The starting design is a 123-residue nanobody (VHH) that sits against helices and neighbouring loops of its target, a YlxR domain-containing protein from Microbacteriaceae. Every structure and binding effect described here is computed rather than measured.

Target sequence: MVPVRTCVACRERAARTELLRVVVHEDRLVVDDRAVLPGRGAWVHPTVHCLDRAVTRGFLLRALRVSGKPDISPLENRLKKLMDN

Starting design: AVQLQASGGGFVQPGGSLRLSCAASGFTFSEYAMGWFRQAPGKEREFVSAIVGIFGYTYYADSVKGRFTISRDNSKNTVYLQMNSLRAEDTATYYCAATTNLRVRDAATYQYWGQGTQVTVSS

Computed backbone of the complex, before any changes:
């Protein structure tokens, strides 16, 4: 049985292998590709629509329950690499 | 039914400019990345440019960087390609396409395709 998670953007359930895990690590937003980093994770479909909404609508930060404004640069860099491929 | 209607092609001298438009219907335009691809006779289709809503990112093939500018107008469901400093090598049929996939340079990931508009750069 594959664990199921809910995408923070579209609210649909999916196998966790179909989603990106994003965590706050040292006040930075990072993509946890191996799902091994500690702490609360937010799960999002690796699609244009879901990632755009998760970032621009604040769904990502709300799901992570962060009170500040963490550095988003690691997330941005990871997404650019995904889009370049 | 999904439709992508490309227009704005034509004949132009080297060094000239053209602006391509692609009007979209039948899907939620803001949810898609939009791309331009081109194909010259006897050659494989190649990536030209793409525009994604995330962080306002735009992408260009190396051969067109600095000369072409992609943009979109979500209120008109339209993507544009401004082509400046045109060269004979830019002669091709230009196709607009739409995808929800993050791999915007890969033609195989695009779900919807327009019929194309011809661009001919010649003396």
């Amino acid at each position: 049985m594959v664990p199921v998670r809910t995408c923070v953007a579209c609210r649909e359930r999916a196998a966790r292998t179909e989603l990106l895990r994003v965590v706050v690590h040292e006040d930075r937003l990072v993509v946890d590709d191996r799902a091994v980093l500690p702490g609360r994770g937010a799960w999002v479909h690796p699609t244009v629509h879901c990632l755009d909404r998760a970032v621009t609508r604040g769904f990502l930060l709300r799901a992570l329950r962060v009170s500040g404004k963490p550095d988003i640069s690691p997330l941005e860099n990871r997404l650019k690499k995904l889009m370049d491929n | 039914a999904v439709q992508l209607q490309a227009s704005g092609g034509g004949f132009v001298q080297p060094g000239g400019s053209l602006r391509l438009s692609c009007a979209a219907s039948g899907f939620t335009f803001s949810e898609y990345a939009m791309g331009w691809f081109r194909q010259a006779p006897g050659k494989e289709r190649e990536f030209v440019s793409a525009i994604v809503g995330i962080f306002g990112y735009t992408y260009y093939a190396d051969s067109v960087k600095g000369r072409f500018t992609i943009s979109r107008d979500n209120s008109k469901n339209t993507v544009y390609l401004q082509m400046n400093s045109l060269r004979a090598e830019d002669t091709a049929t230009y196709y607009c396409a739409a995808t929800t996939n993050l791999r915007v340079r890969d033609a195989a990931t695009y779900q919807y395709w327009g019929q194309g508009t011809q661009v001919t750069v010649s003396s």

Numbering runs sequentially along each chain, without an antibody scheme. The binder's CDR2 lays V52, I54, F55, Y57 and Y59 across a mostly helical surface that includes target V48, D52, V55, L79, K80 and M83. In CDR3, T100 makes a backbone hydrogen bond with target V48, L102 nestles between the target's P46 loop and M83, and R105 forms a salt bridge with target D84. From CDR1, E31 rests against target H49.

Each design below makes one substitution in the parent, meaning the best binder so far.

## Design 1: T100Q

T100Q, in CDR3, ranks about the same as the parent and is not kept. Both residues bond to target V48 through the backbone, so the longer side chain appears to add little.

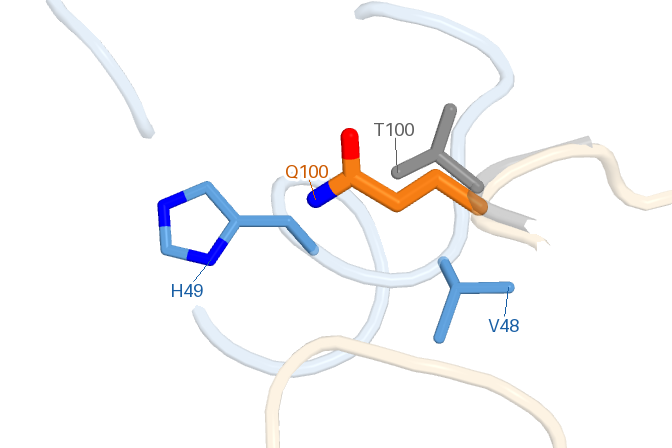
T100Q beside target V48 and H49, with the old side chain in gray, the new one in orange and target residues in blue. These views use one predicted model apiece and draw its polar contacts as dashes; only those that persist from model to model count as bonds in the text.

## Design 2: Y57F

With Y57F in CDR2, the design ranks far better and becomes the parent. Tyrosine leans only on target K80, whereas phenylalanine also meets E76, L79 and M83. Removing the hydroxyl, which is costly to bury without a partner, probably lets the ring settle against the helix. Elsewhere, binder E31 gains a salt bridge with target R53, and binder V104 loses a backbone hydrogen bond with target M83.

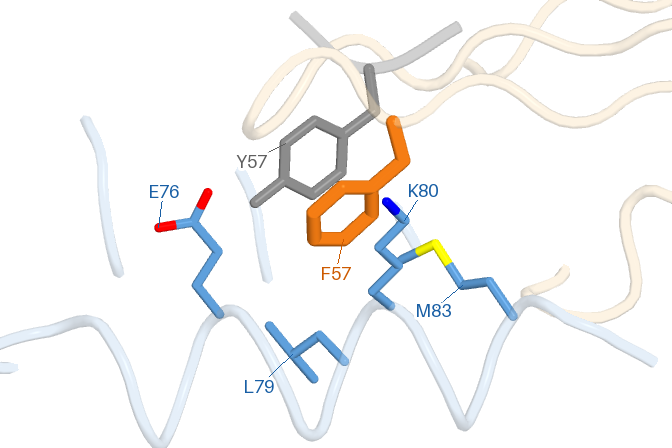
Y57F with target E76, L79, K80 and M83.

## Design 3: E31S

E31S, in CDR1, comes out level, and the parent stays. Serine preserves a hydrogen bond to target H49. It gives up the salt bridge with target R53 but also removes a negative charge near target D52, and these effects may cancel.

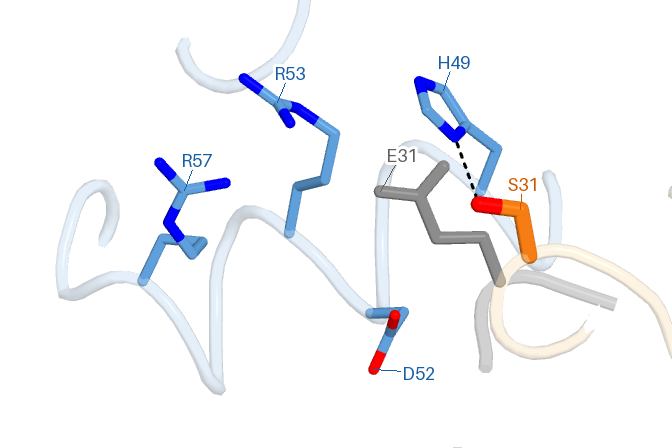
E31S near target H49, D52, R53 and R57.

## Design 4: F55H

The CDR2 substitution F55H ranks far worse. In the parent, phenylalanine covers a largely nonpolar patch formed by target V55, I72, E76 and L79. The variant cannot be placed reliably on the target, so its contacts are unknown. A smaller, more polar ring is plausibly a poor match for this patch.

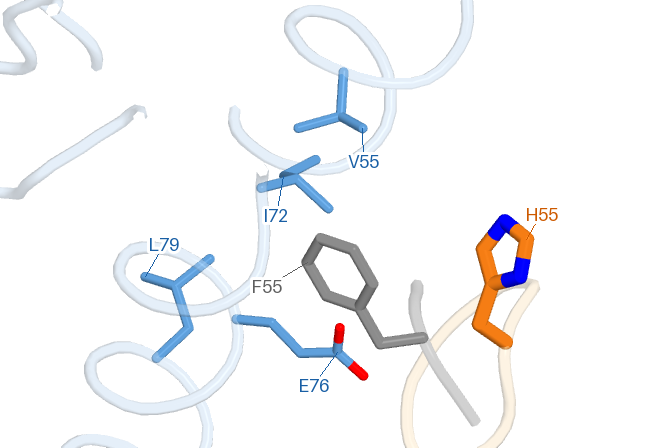
F55H laid onto the parent's pose, with target V55, I72, E76 and L79.

## Design 5: T100N

T100N comes out ahead in the prediction and is carried forward. Asparagine retains the backbone pairing with target V48 and adds side-chain hydrogen bonds to the backbone of target V48 and H49. Its amide seems to sit at a distance that the longer glutamine does not match. The gain comes even though binder E31 loses its salt bridge with target R53.

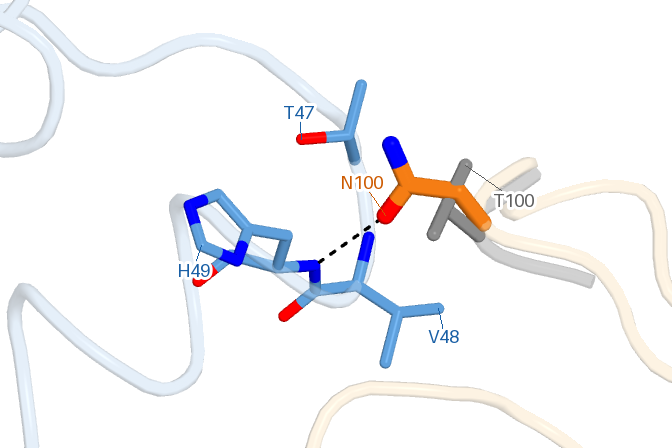
T100N beside target T47, V48 and H49.

## Design 6: L102W

L102W, in CDR3, puts the design far behind in the prediction. Leucine fits among target P46, T47, V48, L51 and M83. Tryptophan loses T47, V48 and L51 and lies toward target L82 and N85 instead. The broad ring is probably too large for the space, so being hydrophobic is not enough.

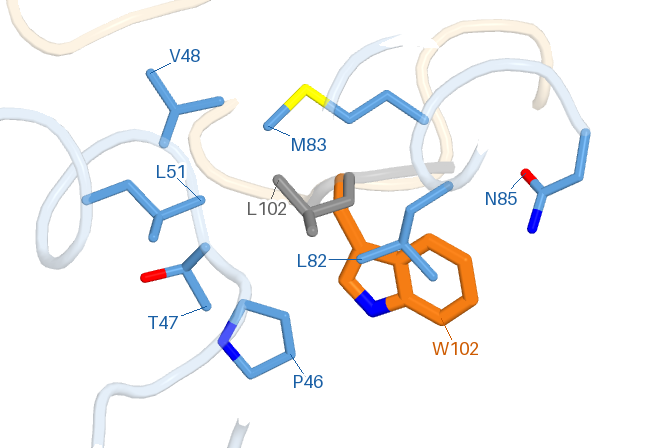
L102W among target P46, T47, V48, L51, L82, M83 and N85.

## Design 7: G53K

G53K, in CDR2, ranks better, giving a new parent. Glycine has no lasting contact with the target, while lysine forms a salt bridge with target D52. That charge pairing may explain the gain, although binder R103 and R105 also pick up contacts with target N85.

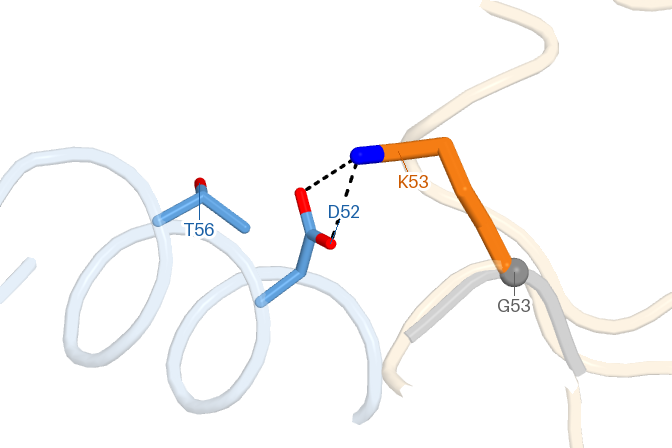
G53K with target D52 and T56.

## Design 8: V104A

The design carrying V104A in CDR3 ranks far worse. Valine and alanine both only graze target M83 and N85, so the contacts do not explain the result. Valine may help hold the binder's own loop in shape.

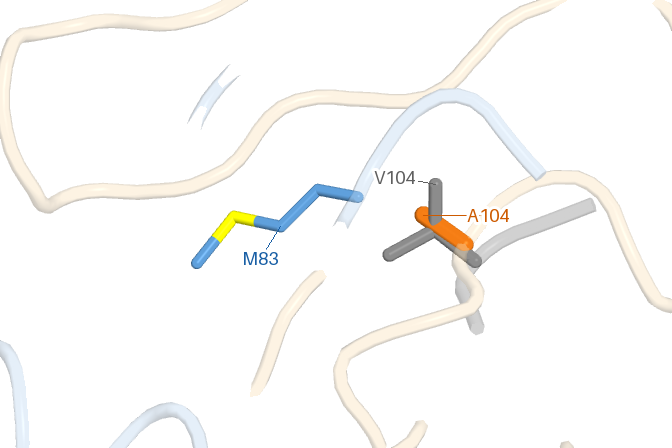
V104A near target M83.

## Design 9: N100I

N100I comes out behind the parent. The backbone bond with target V48 survives, but isoleucine has no polar group to replace asparagine's hydrogen bonds to target V48 and H49, which is the likely cost. Binder R105 also loses its backbone bond with target N85.

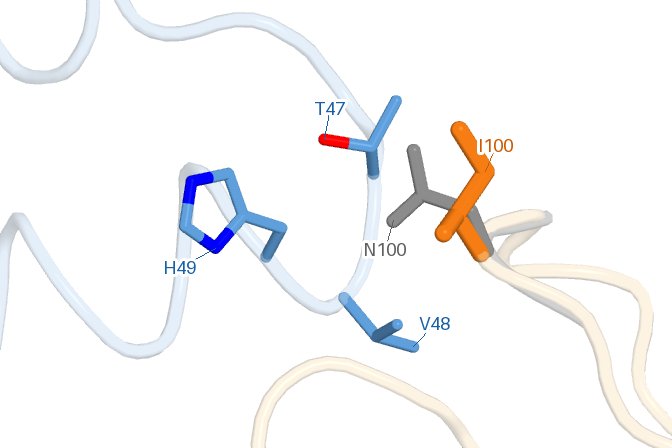
N100I beside target T47, V48 and H49.

## Design 10: R105K

R105K, in CDR3, leaves the ranking essentially unchanged and is not adopted. Lysine reproduces arginine's salt bridge with target D84 and its backbone bond with target N85. Either long, positive side chain appears to serve.

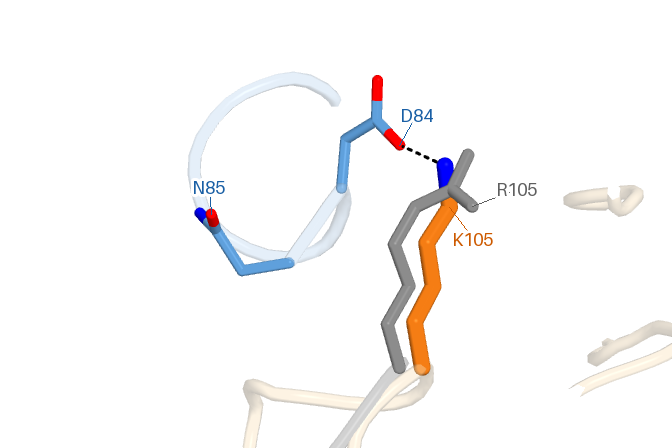
R105K with target D84 and N85.

## Design 11: N100Y

With N100Y, the design ranks worse. Tyrosine keeps the backbone pairing and adds contact with target T47, but forfeits the side-chain bonds to target V48 and H49. As with isoleucine, the bond between binder R105 and target N85 also goes. Extra surface contact apparently cannot replace a well-placed amide.

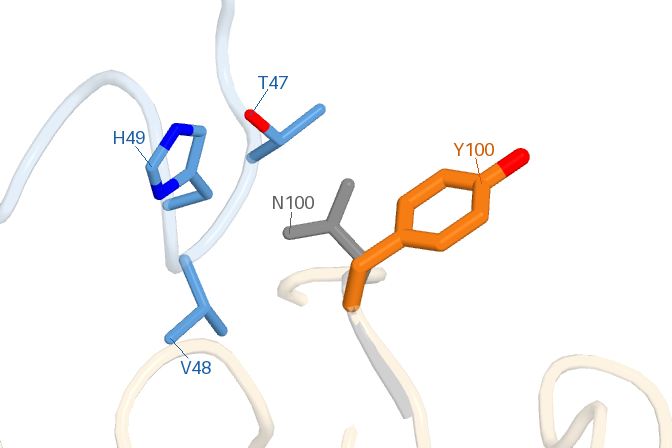
N100Y beside target T47, V48 and H49.

## Design 12: R103S

R103S, in CDR3, ranks on a par with the parent, which is retained. Serine touches target N85 as arginine does, suggesting that neither length nor charge matters much here.

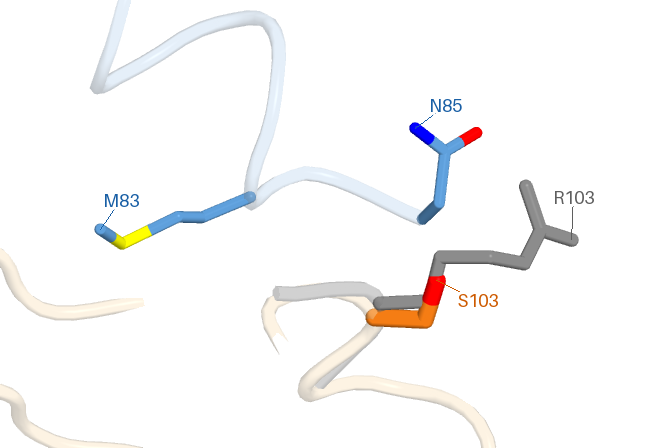
R103S near target M83 and N85.

## Design 13: R105A

R105A falls behind in the prediction. Alanine loses the salt bridge with target D84 and the backbone bond with target N85, which it now merely brushes. Read alongside the tolerated lysine, this suggests that the position needs reach and positive charge.

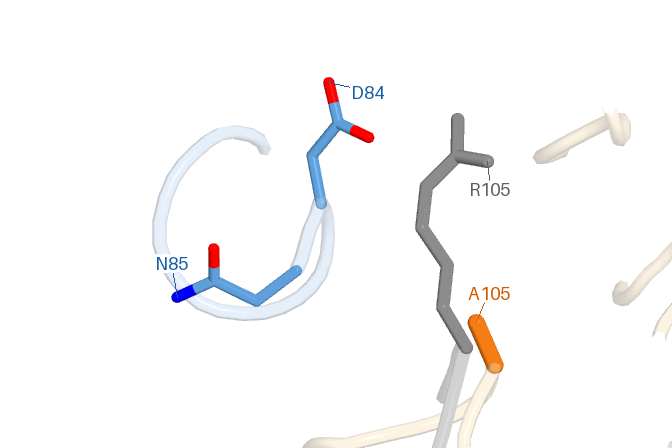
R105A with target D84 and N85.

## Design 14: Y32L

The CDR1 substitution Y32L makes no clear difference to the ranking, so the parent stands. Both side chains only skim target V48. The salt bridge between binder K53 and target D52 disappears here without an evident penalty, a reason for caution in crediting that bridge alone for the gain from G53K.

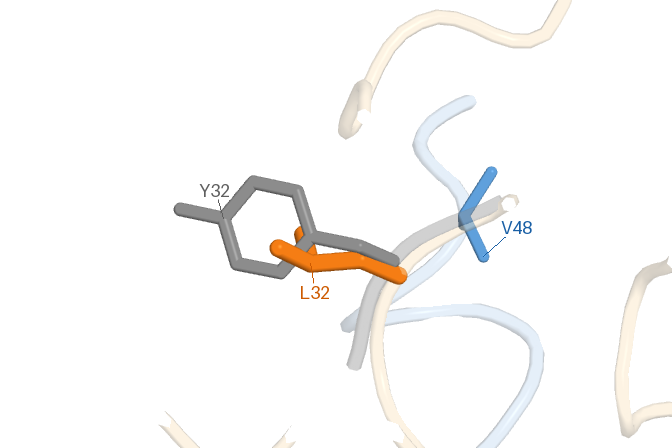
Y32L near target V48.

## Design 15: F57N

F57N ranks worse than the parent. Phenylalanine spans target E76, L79, K80 and M83, but asparagine scarcely reaches K80, and nearby binder Y59 loses its hold on that residue too. Together with the tyrosine comparison, this points to a preference for a large, wholly nonpolar side chain.

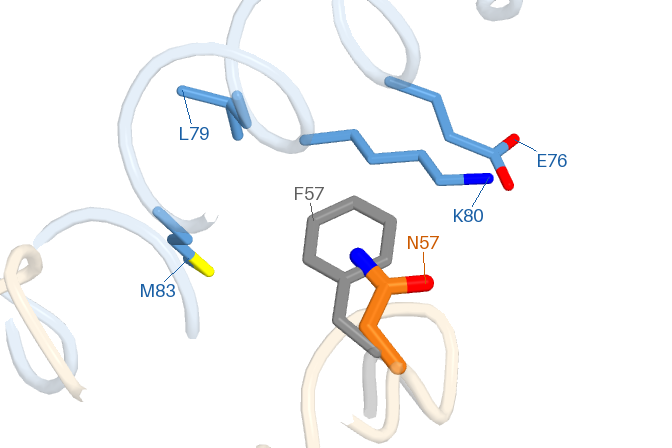
F57N with target E76, L79, K80 and M83.

## Design 16: Y59H

Y59H, in CDR2, comes out behind. Tyrosine lies along target K80, M83 and D84 and hydrogen-bonds to the K80 backbone. Histidine keeps M83 and bonds to D84 but loses K80, probably because it is shorter. Binder R103 and R105 also lose contact with target N85.

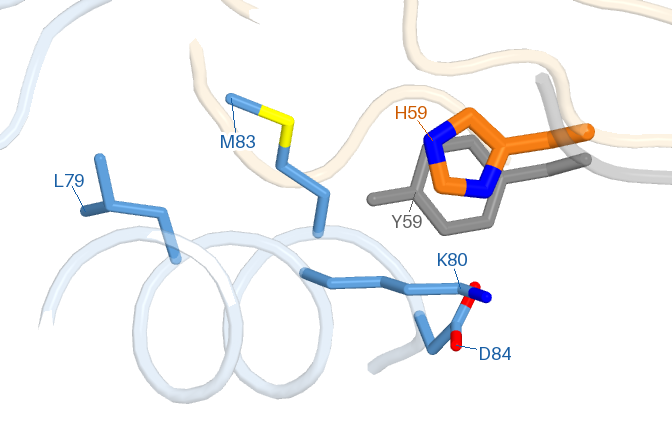
Y59H with target L79, K80, M83 and D84.

## What the target wants

The best design overall is design 7, carrying G53K+Y57F+T100N. It ranks far better than the start, and its interface is predicted with confidence.

Final design: AVQLQASGGGFVQPGGSLRLSCAASGFTFSEYAMGWFRQAPGKEREFVSAIVKIFGFTYYADSVKGRFTISRDNSKNTVYLQMNSLRAEDTATYYCAATNNLRVRDAATYQYWGQGTQVTVSS

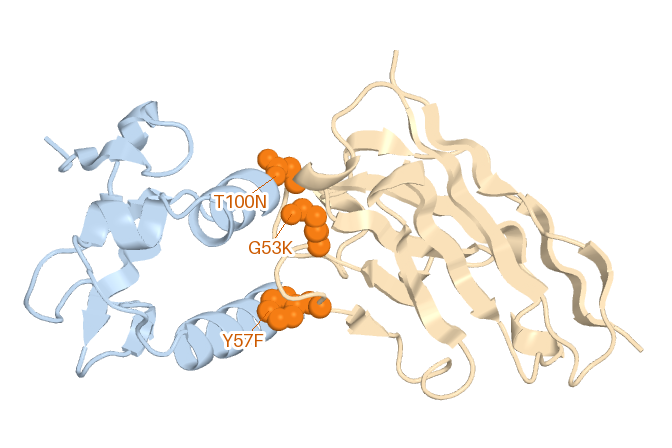
The whole final complex, with the target in pale blue, the binder in pale orange and the side chains from G53K+Y57F+T100N as orange spheres.

The predictions favor an aromatic CDR2 face against the target's helices: phenylalanine at binder positions 55 and 57 for nonpolar contact, and tyrosine at 59 to reach the backbone of target K80. In CDR3, they favor asparagine at 100 to bond with the backbone of target V48 and H49, leucine at 102 to fit between target V48, L51 and M83, and valine over alanine at 104 despite its slight contact. Positive side chains are preferred opposite the target's aspartates, with lysine at binder position 53 facing D52 and arginine or lysine at 105 facing D84.

Binder positions 31, 32 and 103 tolerate the substitutions tried. The predictions argue against smaller polar residues on the aromatic face, hydrophobic replacements for N100, a bulky ring at 102, and trimming 104 or 105 to alanine.